# Design review: a minibinder against an HI0074 family protein

## The starting design and its footprint

The target was a nucleotidyltransferase substrate-binding protein of the HI0074 family, from Bacillota, possibly a single domain of it.

Target sequence: MSEPNIKVNNFKNALSRLKEGIVKYNGTDDLLRDGVIQRFEFTFELAWKTLKAVFEDEGLIGLNSPKMVLREAFAAELIKEDELWLAMLNDRNSTAHIYNEHLAIEICYNIQEKYIIALENLLEKIEKRLSD

Starting design, 68 residues: NPERIALALGILFFPIAKAIMKQRAEERGEEDEDDDDLYFKDDEETDRVIQSVISIEDAGAALEKALQ

Predicted structure:
Amino acid sequence: MSEPNIKVNNFKNALSRLKEGIVKYNGTDDLLRDGVIQRFEFTFELAWKTLKAVFEDEGLIGLNSPKMVLREAFAAELIKEDELWLAMLNDRNSTAHIYNEHLAIEICYNIQEKYIIALENLLEKIEKRLSD
Amino acid sequence: NPERIALALGILFFPIAKAIMKQRAEERGEEDEDDDDLYFKDDEETDRVIQSVISIEDAGAALEKALQ
């Protein structure tokens, strides 16, 4: 049986590191920007796999893609803004092809302004659900 | 600057690790996913690779502190 609490701790640590990267990023340093984007990729990957583990622990199997997991999380009220989370998934997929400075700046802006808050809210919801 | 060097190494390491994990998944017959979605199918490999990058970054930060 998957151990959701271990995955929650990894997700929480990754989110904490992402926030630290944002604090250090001055808006202009290319290396720090690339670091933020990589930490975002880690955090998103761990977030949806943590959700998957939570659902499997509750007996819901067969959620084998981020889109499937996010749809179920919306139905379970663990996330509220399906469109925001689909935009986040699209930005995460763009990181695999990120060689355009304009795109990298735009993704980093979205992380700062929208995605960190969404990820924090999700972590809180997951922790509450597991602590009963 | 050890912290910046470590950050750069982690940034280079992760895409290589992803490519290796994707090749291993294909050799195991786990290739039903779209190429546009670079999902790590094996949770334990994913965790190990992510923790490896984190360890590289932490080592750089620790070395920078030791040298100040």
């Amino acid at each position: 049986m998957s151990e959701p609490n271990i995955k929650v701790n990894n997700f929480k640590n990754a989110l904490s590191r992402l926030k630290e990267g944002i604090v250090k990023y001055n808006g202009t340093d290319d290396l720090l920007r690339d670091g933020v984007i990589q930490r975002f990729e880690f955090t998103f990957e761990l977030a949806w796999k943590t959700l998957k583990a939570v659902f499997e622990d509750e007996g819901l199997i067969g959620l084998n893609s981020p889109k499937m997991v996010l749809r179920e999380a919306f139905a379970a009220e663990l996330i509220k803004e399906d469109e925001l989370w689909l935009a986040m998934l699209n930005d995460r997929n763009s990181t695999a092809h990120i060689y355009n400075e304009h795109l990298a700046i735009e993704i980093c802006y979205n992380i700062q302004e929208k995605y960190i808050i969404a990820l924090e809210n999700l972590l809180e919801k997951i922790e509450k659900r597991l602590s009963d | 600057n050890p912290e910046r060097i470590a950050l750069a190494l982690g940034i280079l390491f992760f895409p290589i690790a992803k490519a290796i994990m994707k090749q291993r998944a294909e050799e195991r017959g786990e290739e039903d996913e779209d190429d546009d979605d670079l999902y790590f199918k094996d949770d334990e490999e994913t965790d190990r690779v992510i923790q490896s990058v984190i360890s590289i970054e932490d080592a750089g930060a620790a070395l920078e502190k030791a040298l100040q």

Every structure and binding outcome described here was computed, and none was measured.

The binder met the target with two helices and a loop between them. Along helix 1, binder Leu7 lay against target Leu31 and Leu32, and binder Phe14 against target Glu41 and Phe42. Binder Glu3, Arg4 and Lys18 formed salt bridges with target Lys24, Asp29 and Glu41, respectively. The loop reached target Trp48, Pro66, Arg92 and Asn93. From helix 2, binder Ile50 and Val53 also covered target Phe42, while binder Asp43, Glu57 and Asp58 paired with basic target residues.

Each trial was built on the incumbent, the best design up to that point, and compared with it.

## The two helices

Trial 1 changed binder Glu3 to Gln, at the helix 1 position that paired with target Lys24. Introducing this mutation kept the predicted affinity about where it was, and the incumbent stayed. Gln3 only grazed Lys24, and binder Tyr39 picked up a contact with target Ser65. A salt bridge at the edge of an interface competes with water, which may be why losing this one cost so little.

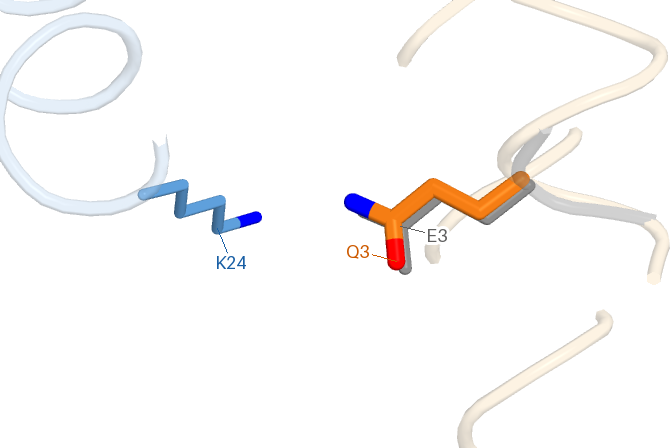
Binder Glu3 to Gln beside target Lys24, with the old side chain in gray, the new one in orange and the target in blue. In every panel, a dashed line is a polar contact in that particular model; some don't hold up in repeat predictions, and the text doesn't count them.

Trial 2 combined binder Arg4 to Phe, Ile11 to Trp and Glu57 to Asn. Arg4 had paired with target Asp29 and leaned on Leu31, Ile11 had rested against target Asp34, and Glu57 had bridged to target Arg17 and Arg39. Together, the mutations pushed predicted binding far downward, and they were dropped. The variant could not be placed reliably on the target. Lost charge pairs or crowding by the large tryptophan could have been responsible, but the trial did not separate them.

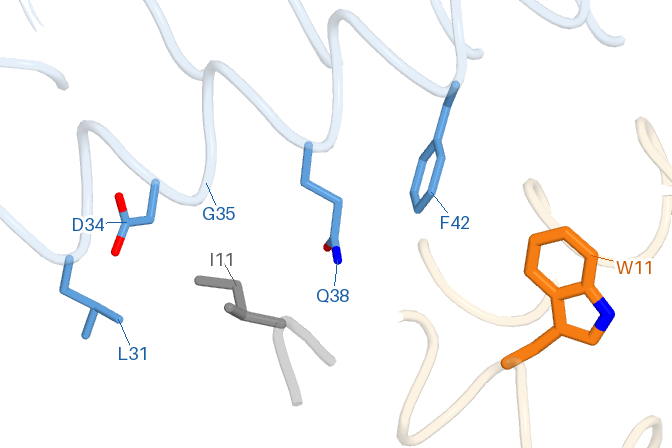
Binder Ile11 to Trp, with the variant laid onto the earlier design's pose, among target Leu31, Asp34, Gly35, Gln38 and Phe42.

Trial 3 changed binder Glu57 to Leu, removing the helix 2 partner of target Arg17 and Arg39. The modelled interface was plausibly as stable as before, so Glu57 stayed. Leu57 made only light contact with target Gln38 and Arg39. Elsewhere, binder Leu7, Lys18 and Thr46 settled against target Gly35, Glu41 and Lys49, respectively. The charge at position 57 appeared dispensable, perhaps because binder Asp58 also paired with Arg17.

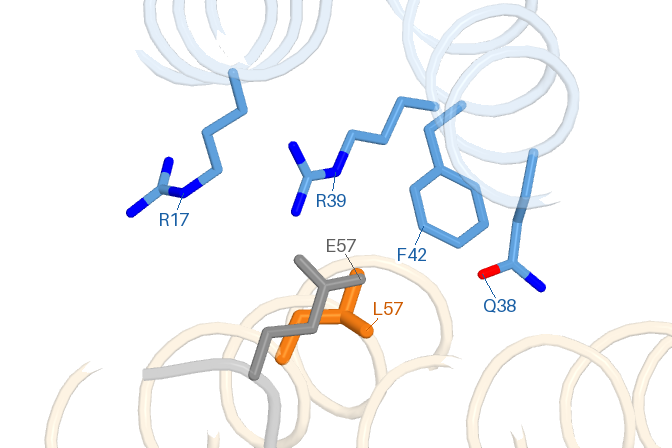
Binder Glu57 to Leu near target Arg17, Gln38, Arg39 and Phe42.

Trial 4 changed binder Gly10 to Gln, where the backbone of helix 1 had hydrogen-bonded to target Gln38. This mutation was predicted to disfavor binding strongly and was discarded. No dependable arrangement of the complex emerged. Glycine lets a helix approach its partner very closely, and the likely explanation was that a glutamine side chain had no room there.

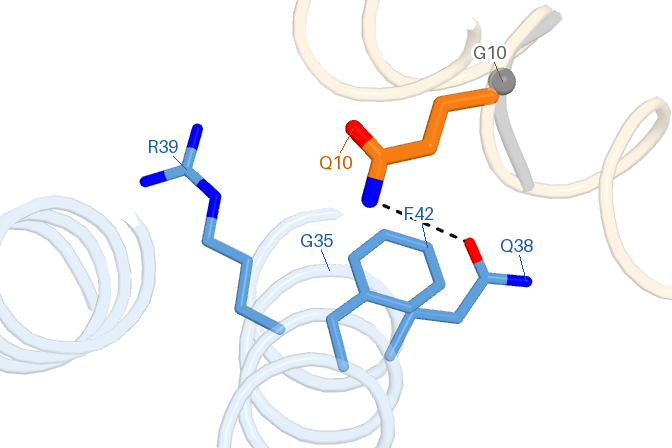
Binder Gly10 to Gln facing target Gly35, Gln38, Arg39 and Phe42.

Trial 5 changed binder Phe14 to Ile, replacing the ring that lay across target Glu41 and Phe42. Relative to the incumbent, the variant did essentially nothing to predicted binding and was not kept. Ile14 still touched Phe42, while binder Leu38 reached Glu41 and binder Tyr39 reached both residues. Binder Lys18 lost its salt bridge, and binder Phe40 lost its backbone hydrogen bond to target Lys49. The loop seemed to compensate for the smaller hydrophobic side chain.

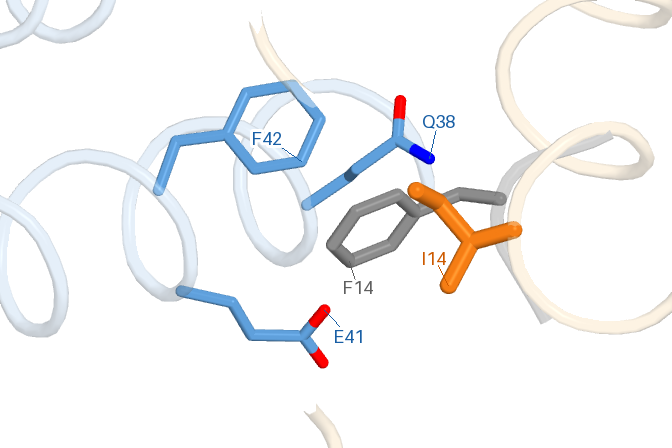
Binder Phe14 to Ile against target Gln38, Glu41 and Phe42.

Trial 6 changed binder Lys18 to Asn, at the helix 1 position that formed a salt bridge with target Glu41. Introducing it left the expected affinity about the same, and Lys18 remained. Asn18 had no lasting contact with the target. Binder Phe14 also came away from Glu41, while binder Leu38 met target Asn93. This charge pair, too, apparently contributed little by itself.

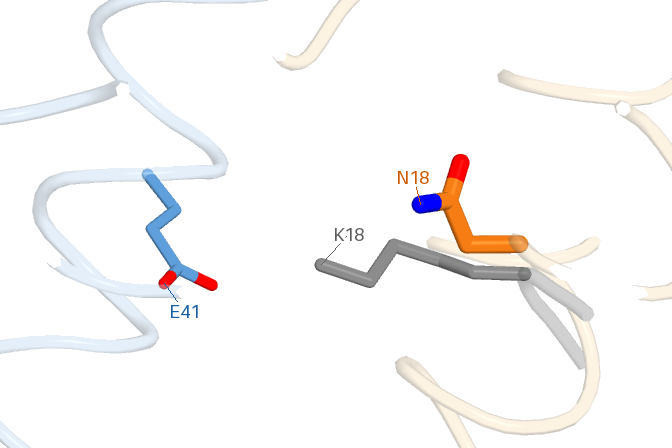
Binder Lys18 to Asn near target Glu41.

Trial 7 changed binder Ile50 to Tyr, where helix 2 pressed against target Phe42 and Leu46. Predicted binding fell steeply, and the mutation was rejected. The variant had no trustworthy position on the target. Isoleucine presumably fitted this hydrophobic patch closely, whereas tyrosine brought a longer, rigid ring and a hydroxyl that would need a partner if buried.

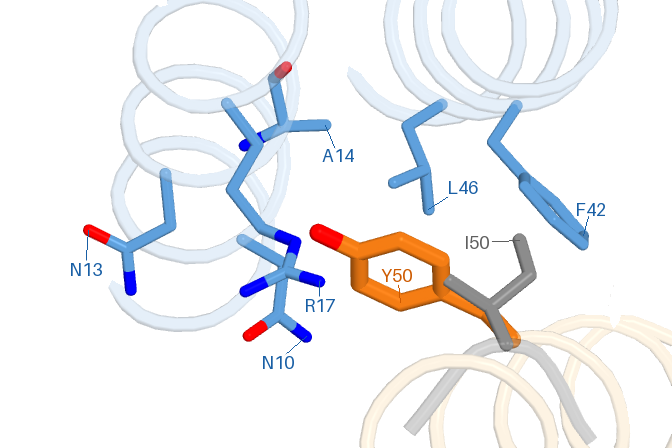
Binder Ile50 to Tyr among target Asn10, Asn13, Ala14, Arg17, Phe42 and Leu46.

## The loop

Trial 8 changed binder Asp36 to Gly, at a loop position that only brushed target Asn93. The modelled interface was plausibly more stable, and the variant became the incumbent. Gly36 made no persistent target contact, so the contacts did not explain the gain. Glycine may have allowed a more comfortable backbone turn, or eased repulsion within a long acidic stretch of the binder.

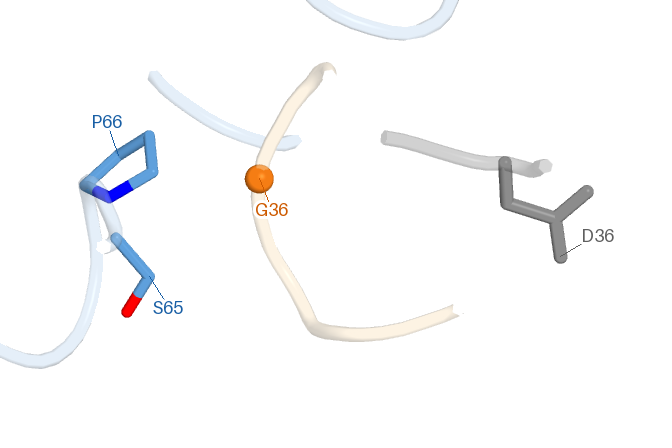
Binder Asp36 to Gly, with the old binder laid onto the new pose, near target Ser65 and Pro66.

Trial 9 changed binder Lys41 to Glu, reversing the charge of a loop residue that had grazed target Lys49. This mutation disfavored binding in the prediction and was not adopted. Glu41 of the binder found no stable partner on the target. Binder Thr46 gained a contact with target Glu45, but binder Phe40 lost its own. Binder Phe14 also left target Gln38, and binder Asp43 lost a salt bridge to target Lys7. These were contacts of the new incumbent, and their loss suggested that another acid in an already acidic region had shifted the loop and its neighbors.

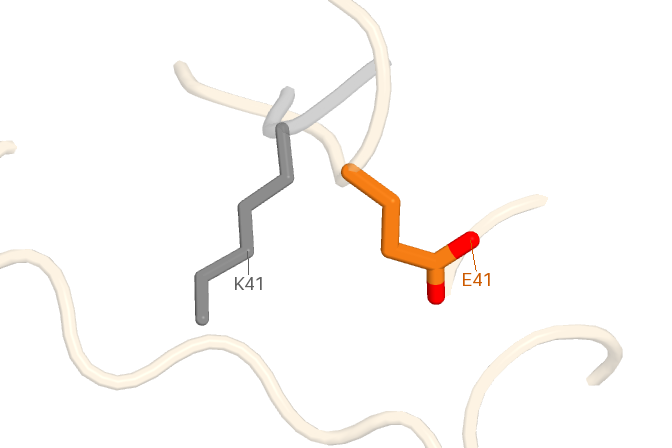
Binder Lys41 to Glu, with the old binder laid onto the new pose and no target residue close enough to be drawn.

## The margins of the helices

Trial 10 changed binder Pro15 to Arg, at a helix 1 position in light contact with target Gln38. The variant improved predicted binding and took over as the incumbent. Arg15 just reached target Asp34, while the backbone hydrogen bond from binder Gly10 to Gln38 disappeared. Proline interrupts a helix's hydrogen bonding, so replacing it may have steadied helix 1, and a positive charge near Asp34 may also have helped. The result further suggested that Gly10 mattered more for its size than for its hydrogen bond.

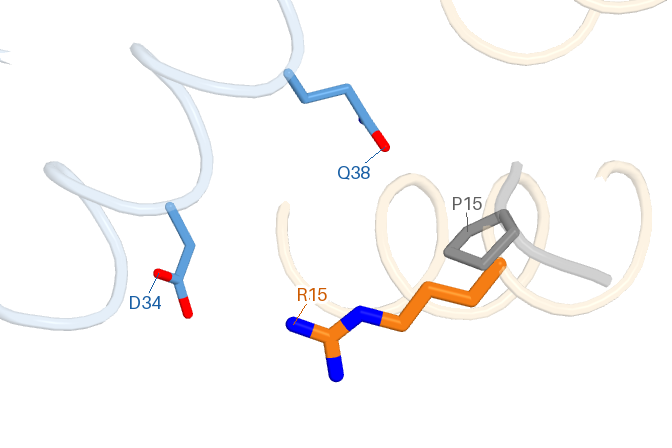
Binder Pro15 to Arg beside target Asp34 and Gln38.

Trial 11 changed binder Met21 to Ala, at a helix 1 position with no regular target contact. Introducing it kept the predicted affinity roughly level, and the incumbent stood. Ala21 was likewise clear of the target. Binder Gly36 gained a backbone hydrogen bond to target Arg92, and binder Phe40 lost contact with target Glu45. The methionine side chain was apparently not needed.

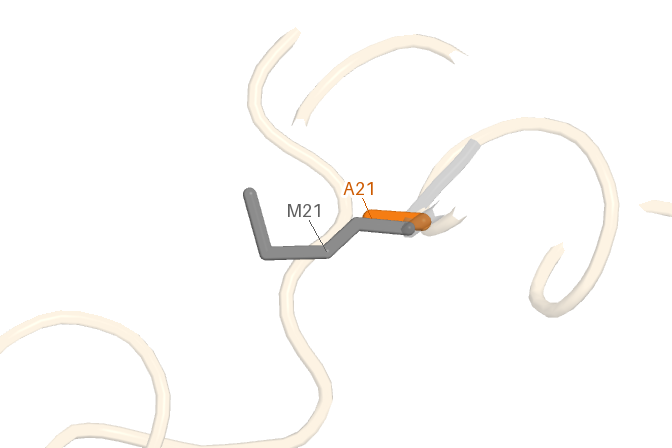
Binder Met21 to Ala, with no target residue near enough to be drawn.

Trial 12 changed binder Ser55 to Ala, at a helix 2 position that also had no consistent partner on the target. Predicted binding went essentially nowhere, and the mutation was set aside. Ala55 stayed off the target, though binder Thr46 came against target Lys49. Alanine generally suits helices better than serine, but any such benefit was evidently too small to show.

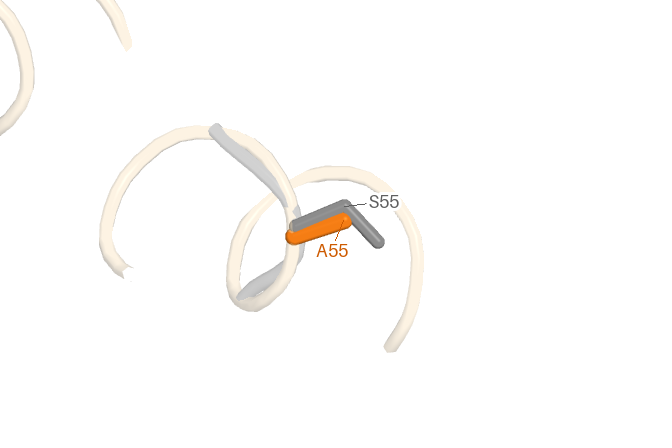
Binder Ser55 to Ala, with no target residue within drawing range.

Trial 13 changed binder Ile54 to Phe, where helix 2 rested on target Arg17. The modelled interface was plausibly as stable as before, and Ile54 was retained. Phe54 kept the Arg17 contact and extended to target Ala14 and Phe42. Unlike position 50, this site seemed to have room for a ring, although the wider contact brought no clear benefit.

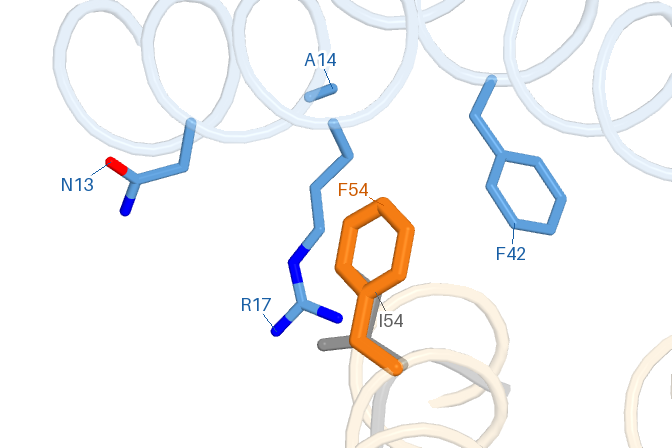
Binder Ile54 to Phe among target Asn13, Ala14, Arg17 and Phe42.

## The loop together with the helices

Trial 14 combined binder Met21 to Ala, Tyr39 to Met and Ser55 to Ala. Met21 and Ser55 lay off the target, and in the incumbent's loop Tyr39 only skimmed target Ala96. The combination was predicted to favor binding, and all three mutations passed into the new incumbent.

Met39 lay against target Arg92, while both alanines remained out of contact. Binder Asp37 gained a backbone hydrogen bond to Arg92, binder Leu38 met target Trp48, and binder Thr46 met target Lys49. Binder Phe40 gave up its contacts with target Glu45 and Lys49. Because each alanine had been neutral alone, the flexible methionine was the likeliest reason the loop reseated. It was never tested alone, however, so a joint effect remained possible.

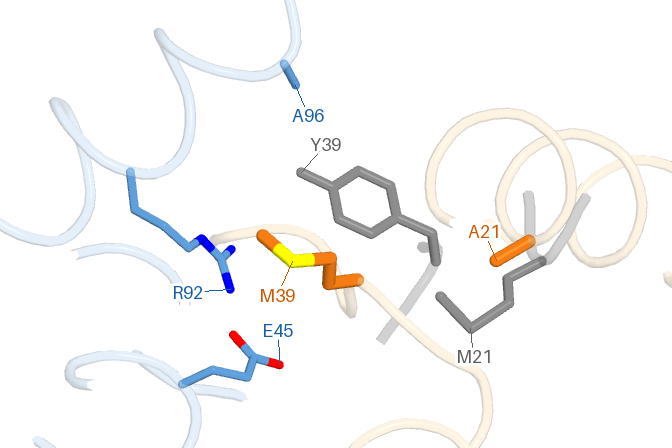
Binder Tyr39 to Met and Met21 to Ala, with target Glu45, Arg92 and Ala96.

Trial 15 combined binder Arg4 to Lys, Asp35 to Gly and Glu57 to Ala. Arg4 had engaged target Asp29 and Leu31, Asp35 in the loop had rested on target Ser65, and Glu57 had paired with target Arg17 and Arg39. The variant reduced predicted binding and was dropped.

Lys4 preserved the arginine's contacts, but Gly35 left the target and Ala57 only brushed Arg17. Binder Leu7, Ala8 and Phe14 lost contact with target Leu32, Leu31 and Gln38, respectively. Binder Gly10 regained its hydrogen bond, and binder Asp37 paired with target Lys67, but these gains evidently did not compensate. Looser seating of helix 1 or a floppier loop could have explained the decline, and no single mutation could be blamed.

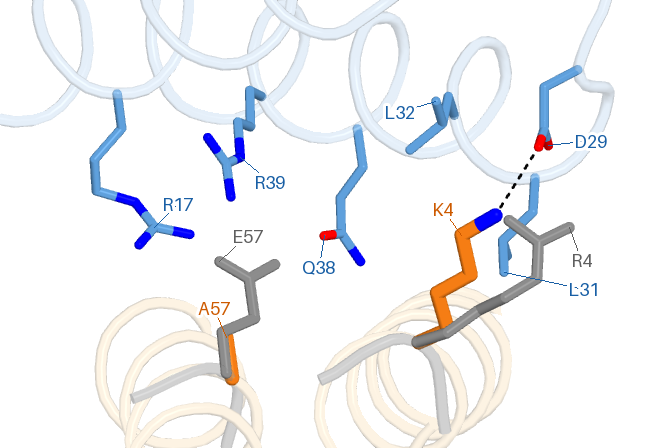
Binder Arg4 to Lys and Glu57 to Ala, with target Arg17, Asp29, Leu31, Leu32, Gln38 and Arg39.

Trial 16 combined binder Phe14 to Leu, Lys18 to Asn and Asp43 to Val. Phe14 had covered target Gln38, Glu41 and Phe42, Lys18 had paired with Glu41, and Asp43 in helix 2 had bridged to target Lys7 and Lys49. Introducing these mutations greatly lowered the predicted affinity, and the incumbent stayed.

Leu14 held Gln38 and Phe42, but neither it nor Asn18 engaged Glu41. Val43 touched both lysines without offering them a charge, although binder Asp47 now paired with Lys7 and binder Thr46 hydrogen-bonded to Lys49. The loop lost its hold on target Arg92 and Trp48. Asn18, and separately isoleucine at position 14, had been tolerated in the starting design, which cast suspicion on Val43. Several individually tolerable losses could also have added up.

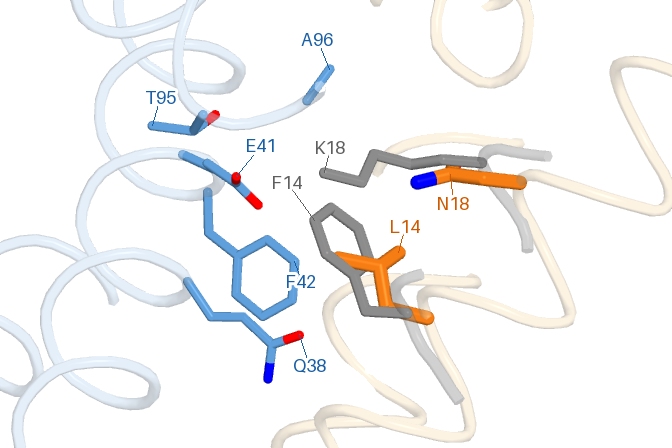
Binder Phe14 to Leu and Lys18 to Asn, with target Gln38, Glu41, Phe42, Thr95 and Ala96.

## The resulting interface

The best design came from trial 14 and carried binder Pro15 to Arg, Met21 to Ala, Asp36 to Gly, Tyr39 to Met and Ser55 to Ala. It was predicted to bind far better than the starting design, with a confidently modelled interface in which binder Arg15 formed a salt bridge to target Asp34.

Final design: NPERIALALGILFFRIAKAIAKQRAEERGEEDEDDGDLMFKDDEETDRVIQSVIAIEDAGAALEKALQ

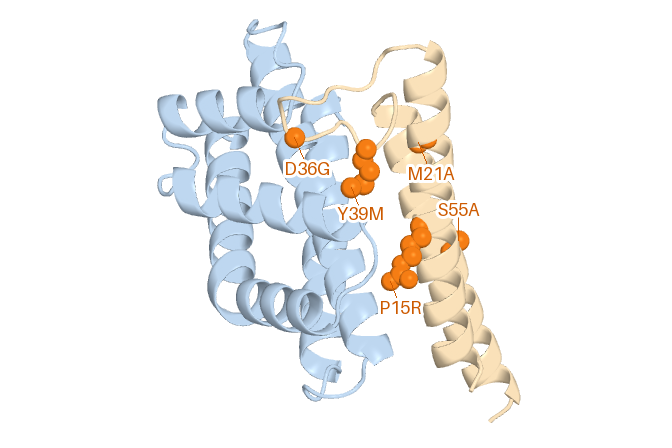
The whole final complex, with the target in pale blue, the binder in pale orange and the side chains that differ from the start as orange spheres.

## What this target wants from a binder

The predictions favored a close hydrophobic fit around target Phe42 and Leu46, supplied by binder Phe14, Ile50 and Val53, with binder Leu7 and Ala8 covering the patch at target Leu31 and Leu32. Glycine at binder position 10 and isoleucine at 50 were the residues most clearly worth preserving, since a larger side chain at either was predicted to be very costly. Position 14 also accepted isoleucine, and position 54 accepted phenylalanine.

Beyond that core, the predictions favored arginine over proline at binder position 15, facing target Asp34, and glycine at 36. The best loop placed Leu38 against target Trp48 and Met39 against target Arg92. The salt bridges from binder positions 3, 18 and 57 could each be given up singly, whereas the acid at 43, beside target Lys7 and Lys49, looked safer to keep. The predictions argued against glutamate at binder position 41, added bulk in the tightly fitted sites, and removing several charge pairs at once.